The target was a UspA domain-containing protein from Chloroflexota.

Target sequence: MTLRDILVPVDGSDASLEAVSLACMTAKRNKGKVYVVYVVEVHRSLPLDADLRPEAIKGEDVLDRAERRAEEVDFEVEGELLQARDAAHAIVDEAIERSVSGIILGVGYKRPLTEGTGLAWPRGGKPAPLRGEFRLGRVSQYVLENAPCEVWLIRLPMAE

Starting minibinder sequence: MSKDDFEYIIVVLSYNPGHRKEIVEELARFLERHRSREEAEEFAERLRRKFKNASVKFFFRYR

In silico complex, binder last:
């Protein structure tokens, strides 16, 4: 494992905070930096620099929790709250801007695509039943497809 | 349930753009349920055979 400078997008989930811990231990070993980002998505009906105070307060709380996880391993992260139209694009752009050698993503559970109906994306043009409760989220999928660097996924055990 | 209750999945994707989307779709389906280390190694080998320069590595963390 050769990652040095690492980008960790966080959303406050346990998986994203565990991603911070893994990133810090890795960067510490390799003498790199860890950038932690929280993205506030701005609806297109609003200016990109709109004052989204409730969202910003939530983001700062998540960044504080990430900083505390880093302190547990004697490491200092560089936290940043971003506003963007699309979190997935913003993450890839940030990875390019910072020239990171890796992105570490915590993946969580998603609600089914068709809440309460059981319908899923058709295969061969016919509806198909849902498969499992976990699906790779839109942001994770985009980052895996488009990142300029290694991408590490962390999936915590499913609850019993 | 396995004694290895935690699962880290480290995906190292080559930048083979002709196959990256297909690899991600396979990975998404693989992640739908709990997998053993043996299943993860078999998945990684299958991807290497199917897609040139694909690289997927798995680490498992126990409780």

All structures and binding effects here were computed, not measured, and may be mistaken.

## Design 1: Leu31 to Val

Changing Leu31 to Val, in the binder's first helix, was predicted to be strongly deleterious relative to the starting sequence, which remained the baseline. Leucine had rested against target Arg155 and hydrogen-bonded to it through its backbone, whereas the variant could not be placed reliably on the target. Valine is shorter and less comfortable in a helix, and either property may have mattered.

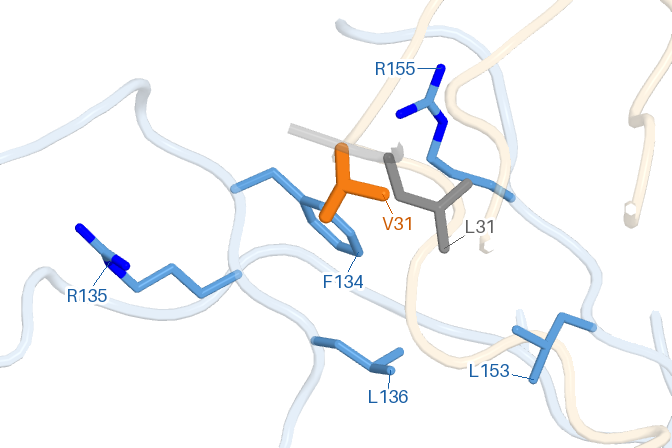
Leu31 to Val, overlaid on the baseline pose, with the old side chain gray, the new one orange and target residues, including Phe134, Leu136 and Arg155, blue. Throughout, dashed lines are the polar contacts of just the one model drawn; only those that persist from model to model count as bonds in the text.

## Design 2: Glu7 to Met

Glu7 to Met, in the binder's first strand, was predicted to be neutral. Glutamate had only grazed target Arg155, Leu156 and Pro157, while methionine lay against Arg155 and paired with its backbone. Elsewhere, binder Glu32 gained a backbone hydrogen bond with target Phe134, but binder Val11 lost contact with target Leu153. The gains and loss may have balanced, and the baseline stood.

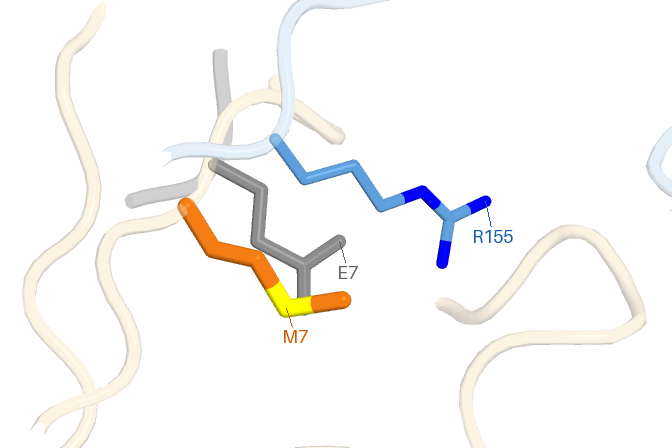
Glu7 to Met beside target Arg155.

## Design 3: Phe59 to Tyr

With Phe59 to Tyr in its second strand, the binder was predicted to bind about as tightly as before, and the substitution was not kept. Phenylalanine had leaned on target Met1, which tyrosine scarcely reached, and binder Glu7 came close to the like-charged target Glu18. The Met1 contact seemed to contribute little.

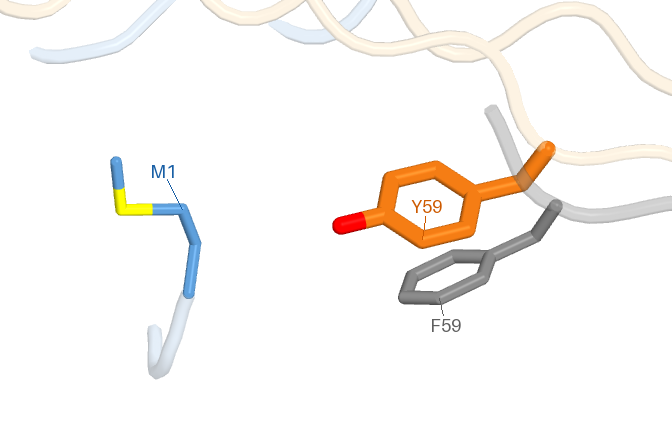
Phe59 to Tyr beside target Met1.

## Design 4: Glu32 to Val

Glu32 to Val, at the end of the first helix, gave a design predicted to bind far more weakly, so it was dropped. Glutamate had merely brushed target Phe134, Arg135 and Met158, yet the variant had no dependable pose. Such faint contacts did not explain the result. Valine, which branches close to the backbone, may have disturbed the helix end.

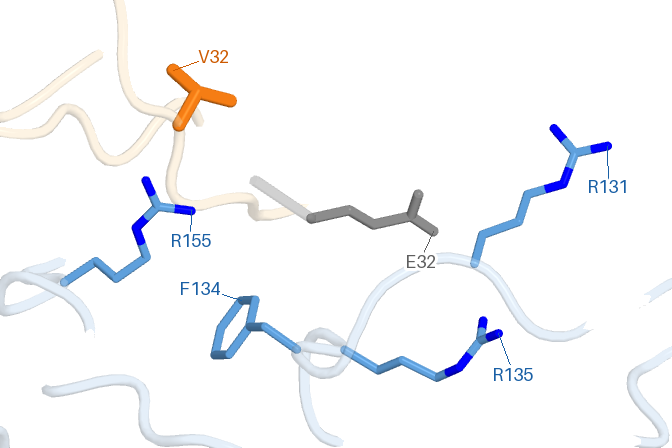
Glu32 to Val, overlaid on the baseline pose, near target Phe134, Arg135 and Arg155.

## Design 5: Leu31 to Ser

The helix substitution Leu31 to Ser was predicted to be highly deleterious and was discarded. Leucine's contacts with target Arg155 gave way to an uncertain placement of the whole binder. Since both small, polar serine and hydrophobic valine fared badly, this position probably needed leucine's reach and shape as well as its nonpolar character.

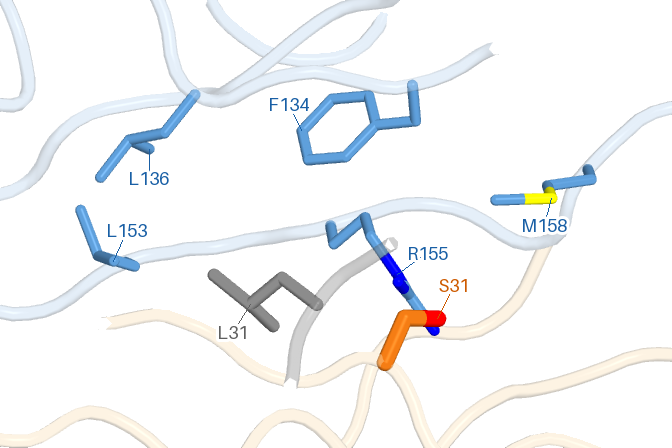
Leu31 to Ser, superposed on the baseline pose, with target Phe134, Leu136 and Arg155.

## Design 6: Arg20 to Glu

After Arg20 to Glu, early in the first helix, the binder was predicted to bind much more weakly, and the baseline kept its arginine. That residue had lain against target Glu145 and hydrogen-bonded to the backbone of Glu145 and Ala147. The variant found no convincing pose. Glutamate cannot donate hydrogen bonds to backbone carbonyls, and its charge would probably be unwelcome beside Glu145.

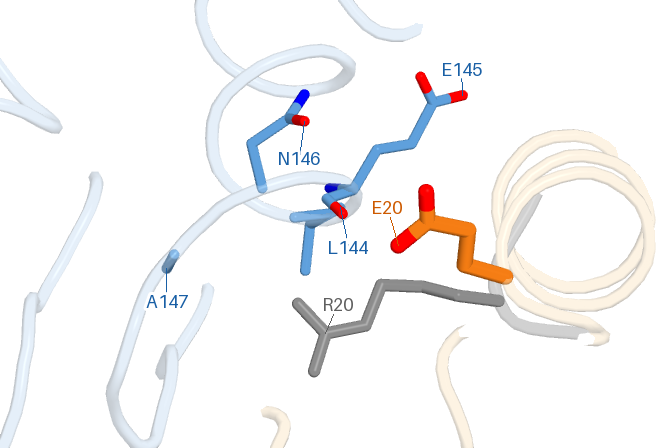
Arg20 to Glu, overlaid on the baseline pose, near target Glu145 and Ala147.

## Design 7: Leu13 to Ile and Phe59 to Leu

Together, Leu13 to Ile, in the loop after the first strand, and Phe59 to Leu, in the second strand, were predicted to be neutral. Binder residue 13 exchanged contact with target Leu144 for contact with target Glu150, while residue 59 left target Met1 without finding a lasting partner. Binder Val11 also lost touch with target Leu153. Both substituted positions appeared tolerant of conservative changes, but neither change was adopted.

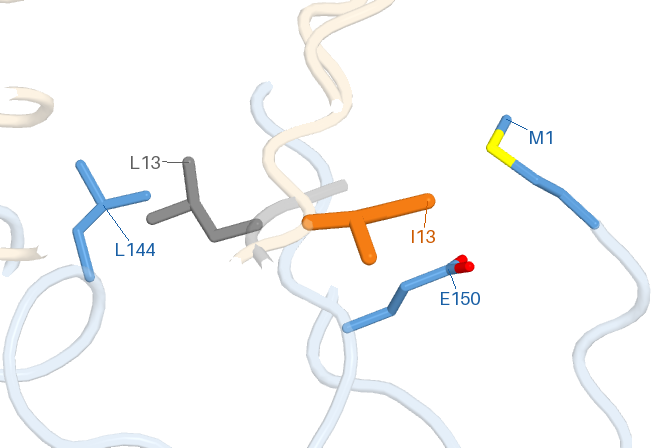
Leu13 to Ile with target Met1, Leu144 and Glu150.

## Design 8: Phe6 to Gly and Arg20 to Tyr

Combining Phe6 to Gly, just before the first strand, with Arg20 to Tyr in the helix was predicted to be severely deleterious, and neither was retained. Phenylalanine had hardly touched target Pro157, whereas arginine had bonded to the target backbone at Glu145 and Ala147. Losing those bonds could explain why no reliable pose emerged, although the flexibility of glycine might also have contributed.

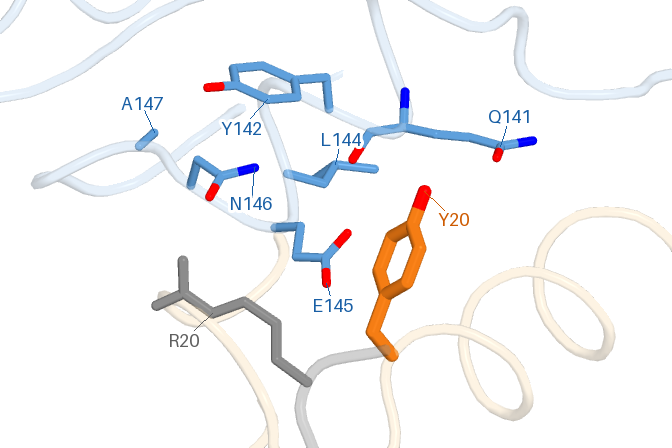
Arg20 to Tyr near target Gln141, Glu145 and Ala147.

## Design 9: Leu31 to Glu

A binder carrying Leu31 to Glu in its helix was predicted to bind far more weakly, leaving the baseline unchanged. Because leucine had contacted target Arg155, a salt bridge might have seemed possible, but the variant had no well-defined pose. The nearby target residues Phe134, Leu136 and Leu153 are hydrophobic and probably made a poor setting for a charge.

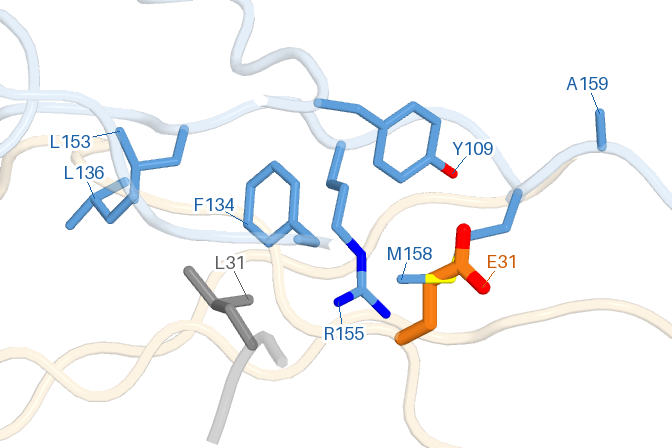
Leu31 to Glu, superposed on the baseline pose, among target Phe134, Leu136, Leu153 and Arg155.

## Design 10: Val11 to Asn and Arg20 to Tyr

Val11 to Asn in the first strand, paired with Arg20 to Tyr in the helix, was predicted to be strongly deleterious and was set aside. Valine had made a hydrophobic contact with target Leu153, and arginine had held the backbone of target Glu145 and Ala147. The variant could not be positioned with confidence. Tyrosine was shared with design 8, which cast suspicion on it, but it was not tested alone.

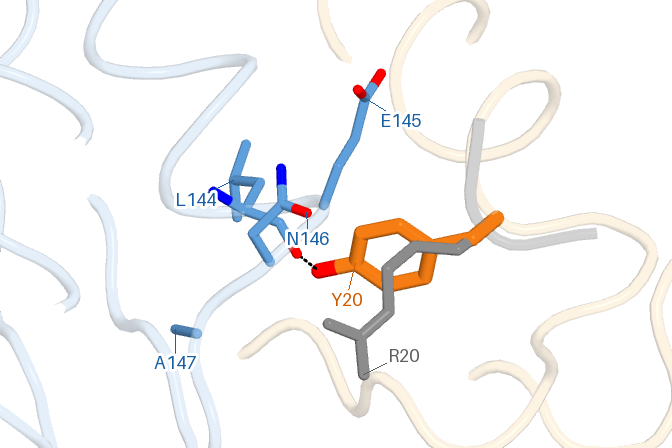
Arg20 to Tyr with target Leu144, Glu145, Asn146 and Ala147.

## Design 11: Glu32 to Lys

With Glu32 to Lys at the helix end, the binder was predicted to bind more tightly, and this design became the baseline. Where glutamate had made only glancing contacts, lysine formed a backbone-to-backbone hydrogen bond with target Phe134, although binder Val11 lost contact with target Leu153.

The same exchange had appeared in neutral design 2, so it was probably not the whole explanation. Lysine suits a helix better than valine does, and its charge may have suited the neighbourhood of target Glu133 better than glutamate's.

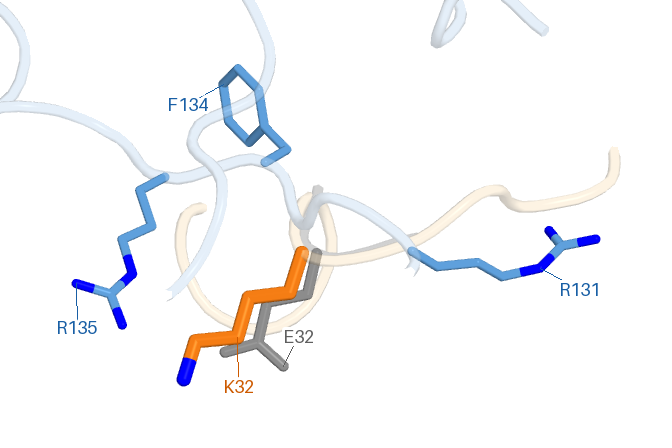
Glu32 to Lys near target Arg131, Phe134 and Arg135.

## Design 12: Ile9 to Val and Arg35 to Ile

The pairing of Ile9 to Val, in the first strand, and Arg35 to Ile, in the loop after the helix, was predicted to be highly deleterious, so the baseline stood. Binder Ile9 had paired with the backbone of target Arg155, which binder Arg35 had only skimmed. No trustworthy pose was found for the variant. Valine can make the same backbone bond, so these contacts neither explained the loss nor singled out a substitution.

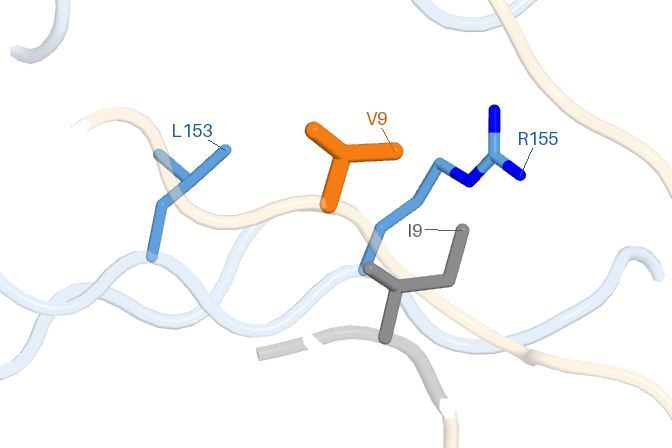
Ile9 to Val, overlaid on the baseline pose, beside target Leu153 and Arg155.

## Design 13: Val12 to Asn and Arg33 to Lys

Val12 to Asn, in the first strand, and Arg33 to Lys, just after the helix, were jointly predicted to be beneficial, and both entered the baseline. Valine had touched target Glu150 and Trp152, while asparagine kept only Glu150. The backbone of binder Arg33 had hydrogen-bonded to target Arg155, but lysine made no persistent contact.

These local losses came with a shift in pose. Target Arg155 now formed a salt bridge with binder Asp5, lay against binder Phe6, and paired its backbone with binder Glu7 instead of Ile9. Binder Tyr8 lost contact with target Glu18 and Leu156. The benefit plausibly came from this rearrangement, though neither substitution could be credited alone.

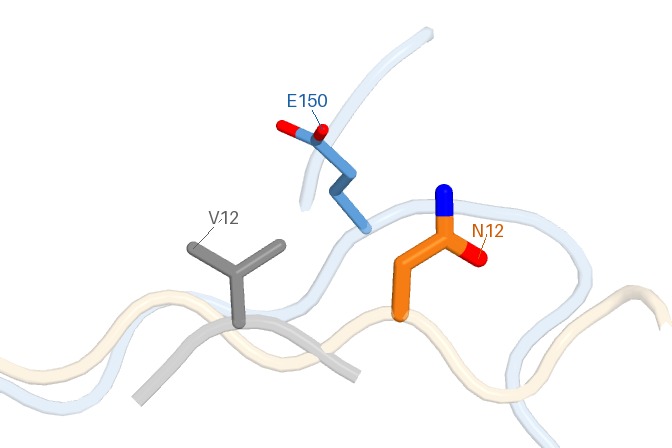
Val12 to Asn beside target Glu150, with the previous binder overlaid on the new pose.

## Design 14: Phe6 to Ile

Phe6 to Ile, in the loop before the first strand, produced a design predicted to bind more tightly, and it became the baseline. Isoleucine kept the hydrogen bond from its backbone to target Arg155 but gave up the packing that phenylalanine had made there. The contacts did not account for the gain. Isoleucine favors extended backbones and may have steadied the start of the strand.

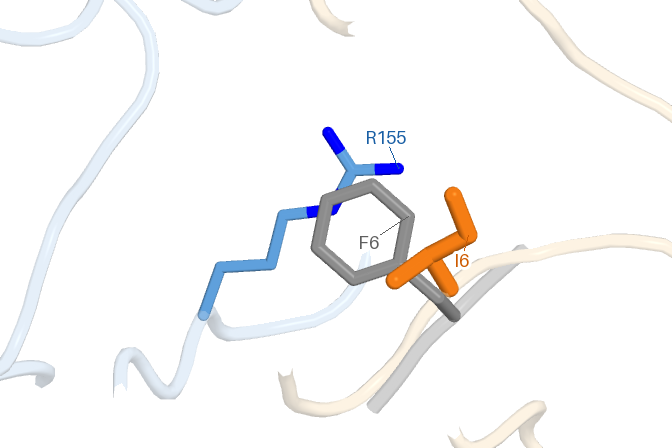
Phe6 to Ile beside target Arg155.

## Design 15: Ile6 to Tyr and Lys32 to Arg

Introducing Ile6 to Tyr before the strand and Lys32 to Arg at the helix end was predicted to be deleterious, and neither was kept. Tyrosine lay against target Arg155 and hydrogen-bonded to it, where isoleucine had offered a backbone bond. Lysine had by now been only loosely in touch with target Glu133 and Phe134, whereas arginine formed a salt bridge with the former and a backbone bond with the latter.

However, target Arg155 lost its salt bridge with binder Asp5 and the hydrogen bond from binder Arg61 to its backbone. Those losses may have outweighed the attractive local gains.

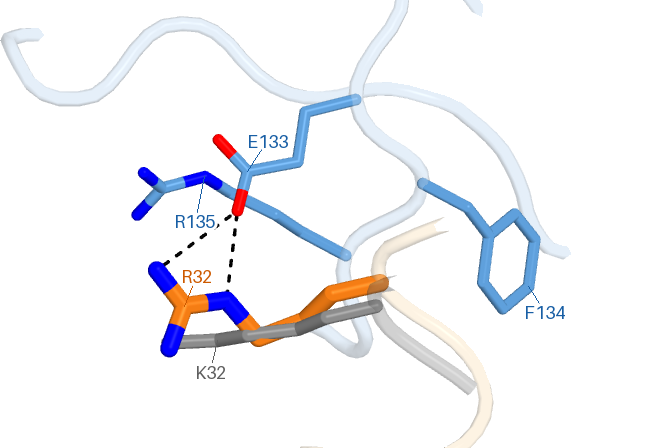
Lys32 to Arg with target Glu133, Phe134 and Arg135.

## Design 16: Glu7 to Leu and Ile9 to Val

With Glu7 to Leu and Ile9 to Val, both in the first strand, the binder was predicted to bind much more weakly, and the pair was dropped. Binder residues 7 and 9 kept their backbone bonds with target Arg155 and Leu153, respectively, but valine no longer nestled against Leu153 as isoleucine had. A new salt bridge between binder Lys32 and target Glu133 apparently did not compensate.

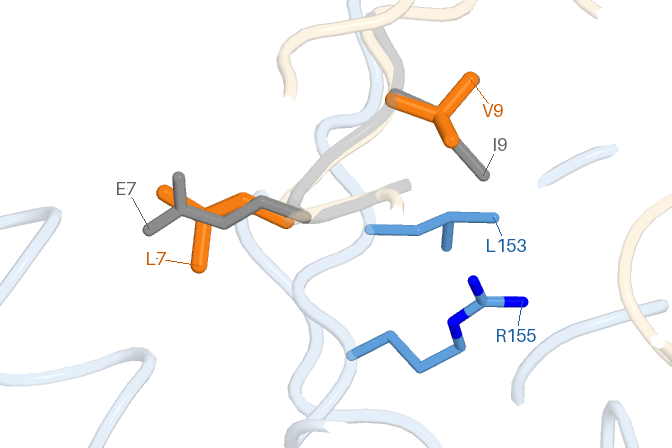
Ile9 to Val and Glu7 to Leu alongside target Leu153 and Arg155.

## Design 17: Glu7 to Leu

On its own, Glu7 to Leu was predicted to be deleterious, so the baseline stayed. The strand's backbone bond with target Arg155 survived, leaving no lost contact to blame. Glutamate's charge may have helped near that arginine in the shifted pose, as the neutral methionine substitution had been tested only before the shift. The loss was smaller than in design 16, suggesting that Ile9 to Val had done additional harm there.

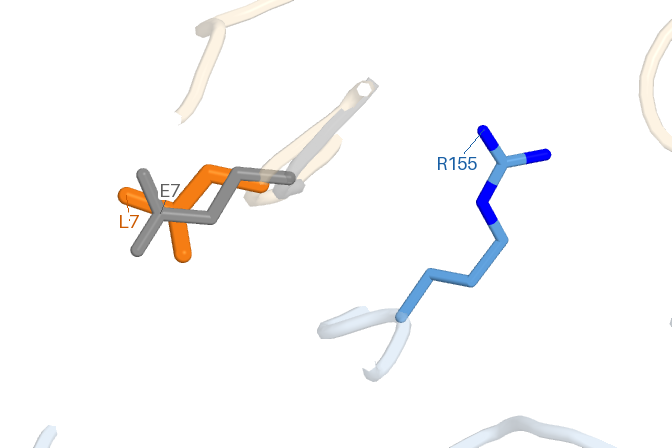
Glu7 to Leu beside target Arg155.

## Design 18: Lys21 to Arg

Lys21 to Arg, in the first helix, was predicted to be neutral and was not carried forward. Both side chains rested against target Glu145, and arginine added a salt bridge to it. Charged groups give up favorable contact with water when they pair, which may be why the bridge brought no clear benefit.

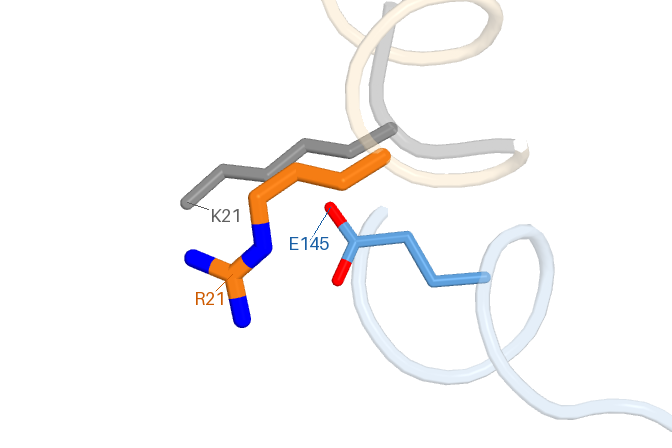
Lys21 to Arg beside target Glu145.

## What the predictions favored

The best overall was design 14, which carried Phe6 to Ile, Val12 to Asn, Glu32 to Lys and Arg33 to Lys. It was predicted to bind far more tightly than the starting binder, with a confidently modelled interface.

Final sequence: MSKDDIEYIIVNLSYNPGHRKEIVEELARFLKKHRSREEAEEFAERLRRKFKNASVKFFFRYR

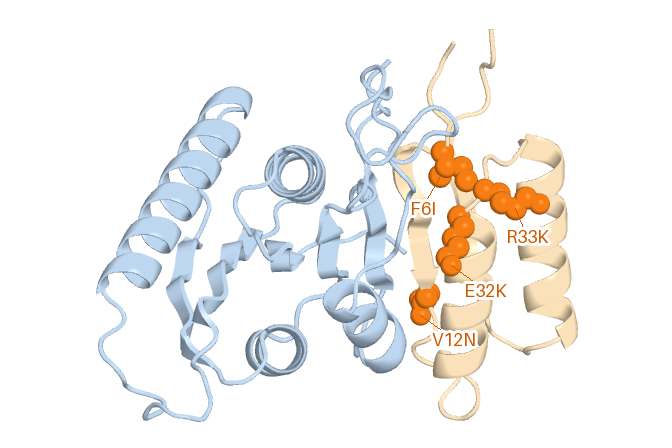
The final complex, with the target pale blue, the binder pale orange and the side chains changed from the start as orange spheres.

The predictions favored a binder strand running along the target's strand, with the backbones of binder Glu7, Ile9 and Val11 bonded to target Arg155, Leu153 and Val151. Hydrophobic and aromatic side chains supported this pairing: binder Tyr8, Ile9, Ile10 and Val11 met target Ile154, Leu153, Trp152 and Leu144, respectively. Around target Arg155, the favored binder had acidic residues at positions 5 and 7, isoleucine rather than phenylalanine at 6, and Arg61 reaching the target backbone.

On the binder's helix, the predictions favored arginine at 20 to bond with the backbone of target Glu145 and Ala147, leucine at 31 against target Phe134 and Leu136, and lysine at 32. Between them, binder Val24 and Ala28 covered target Leu144 and Leu136. Conservative changes at binder positions 13, 21 and 59 made little difference.

The changes to avoid, according to the predictions, were a shorter or acidic side chain at binder position 31, glutamate at 20, valine at 32 and leucine at 7, and probably also tyrosine at 20 and valine at 9.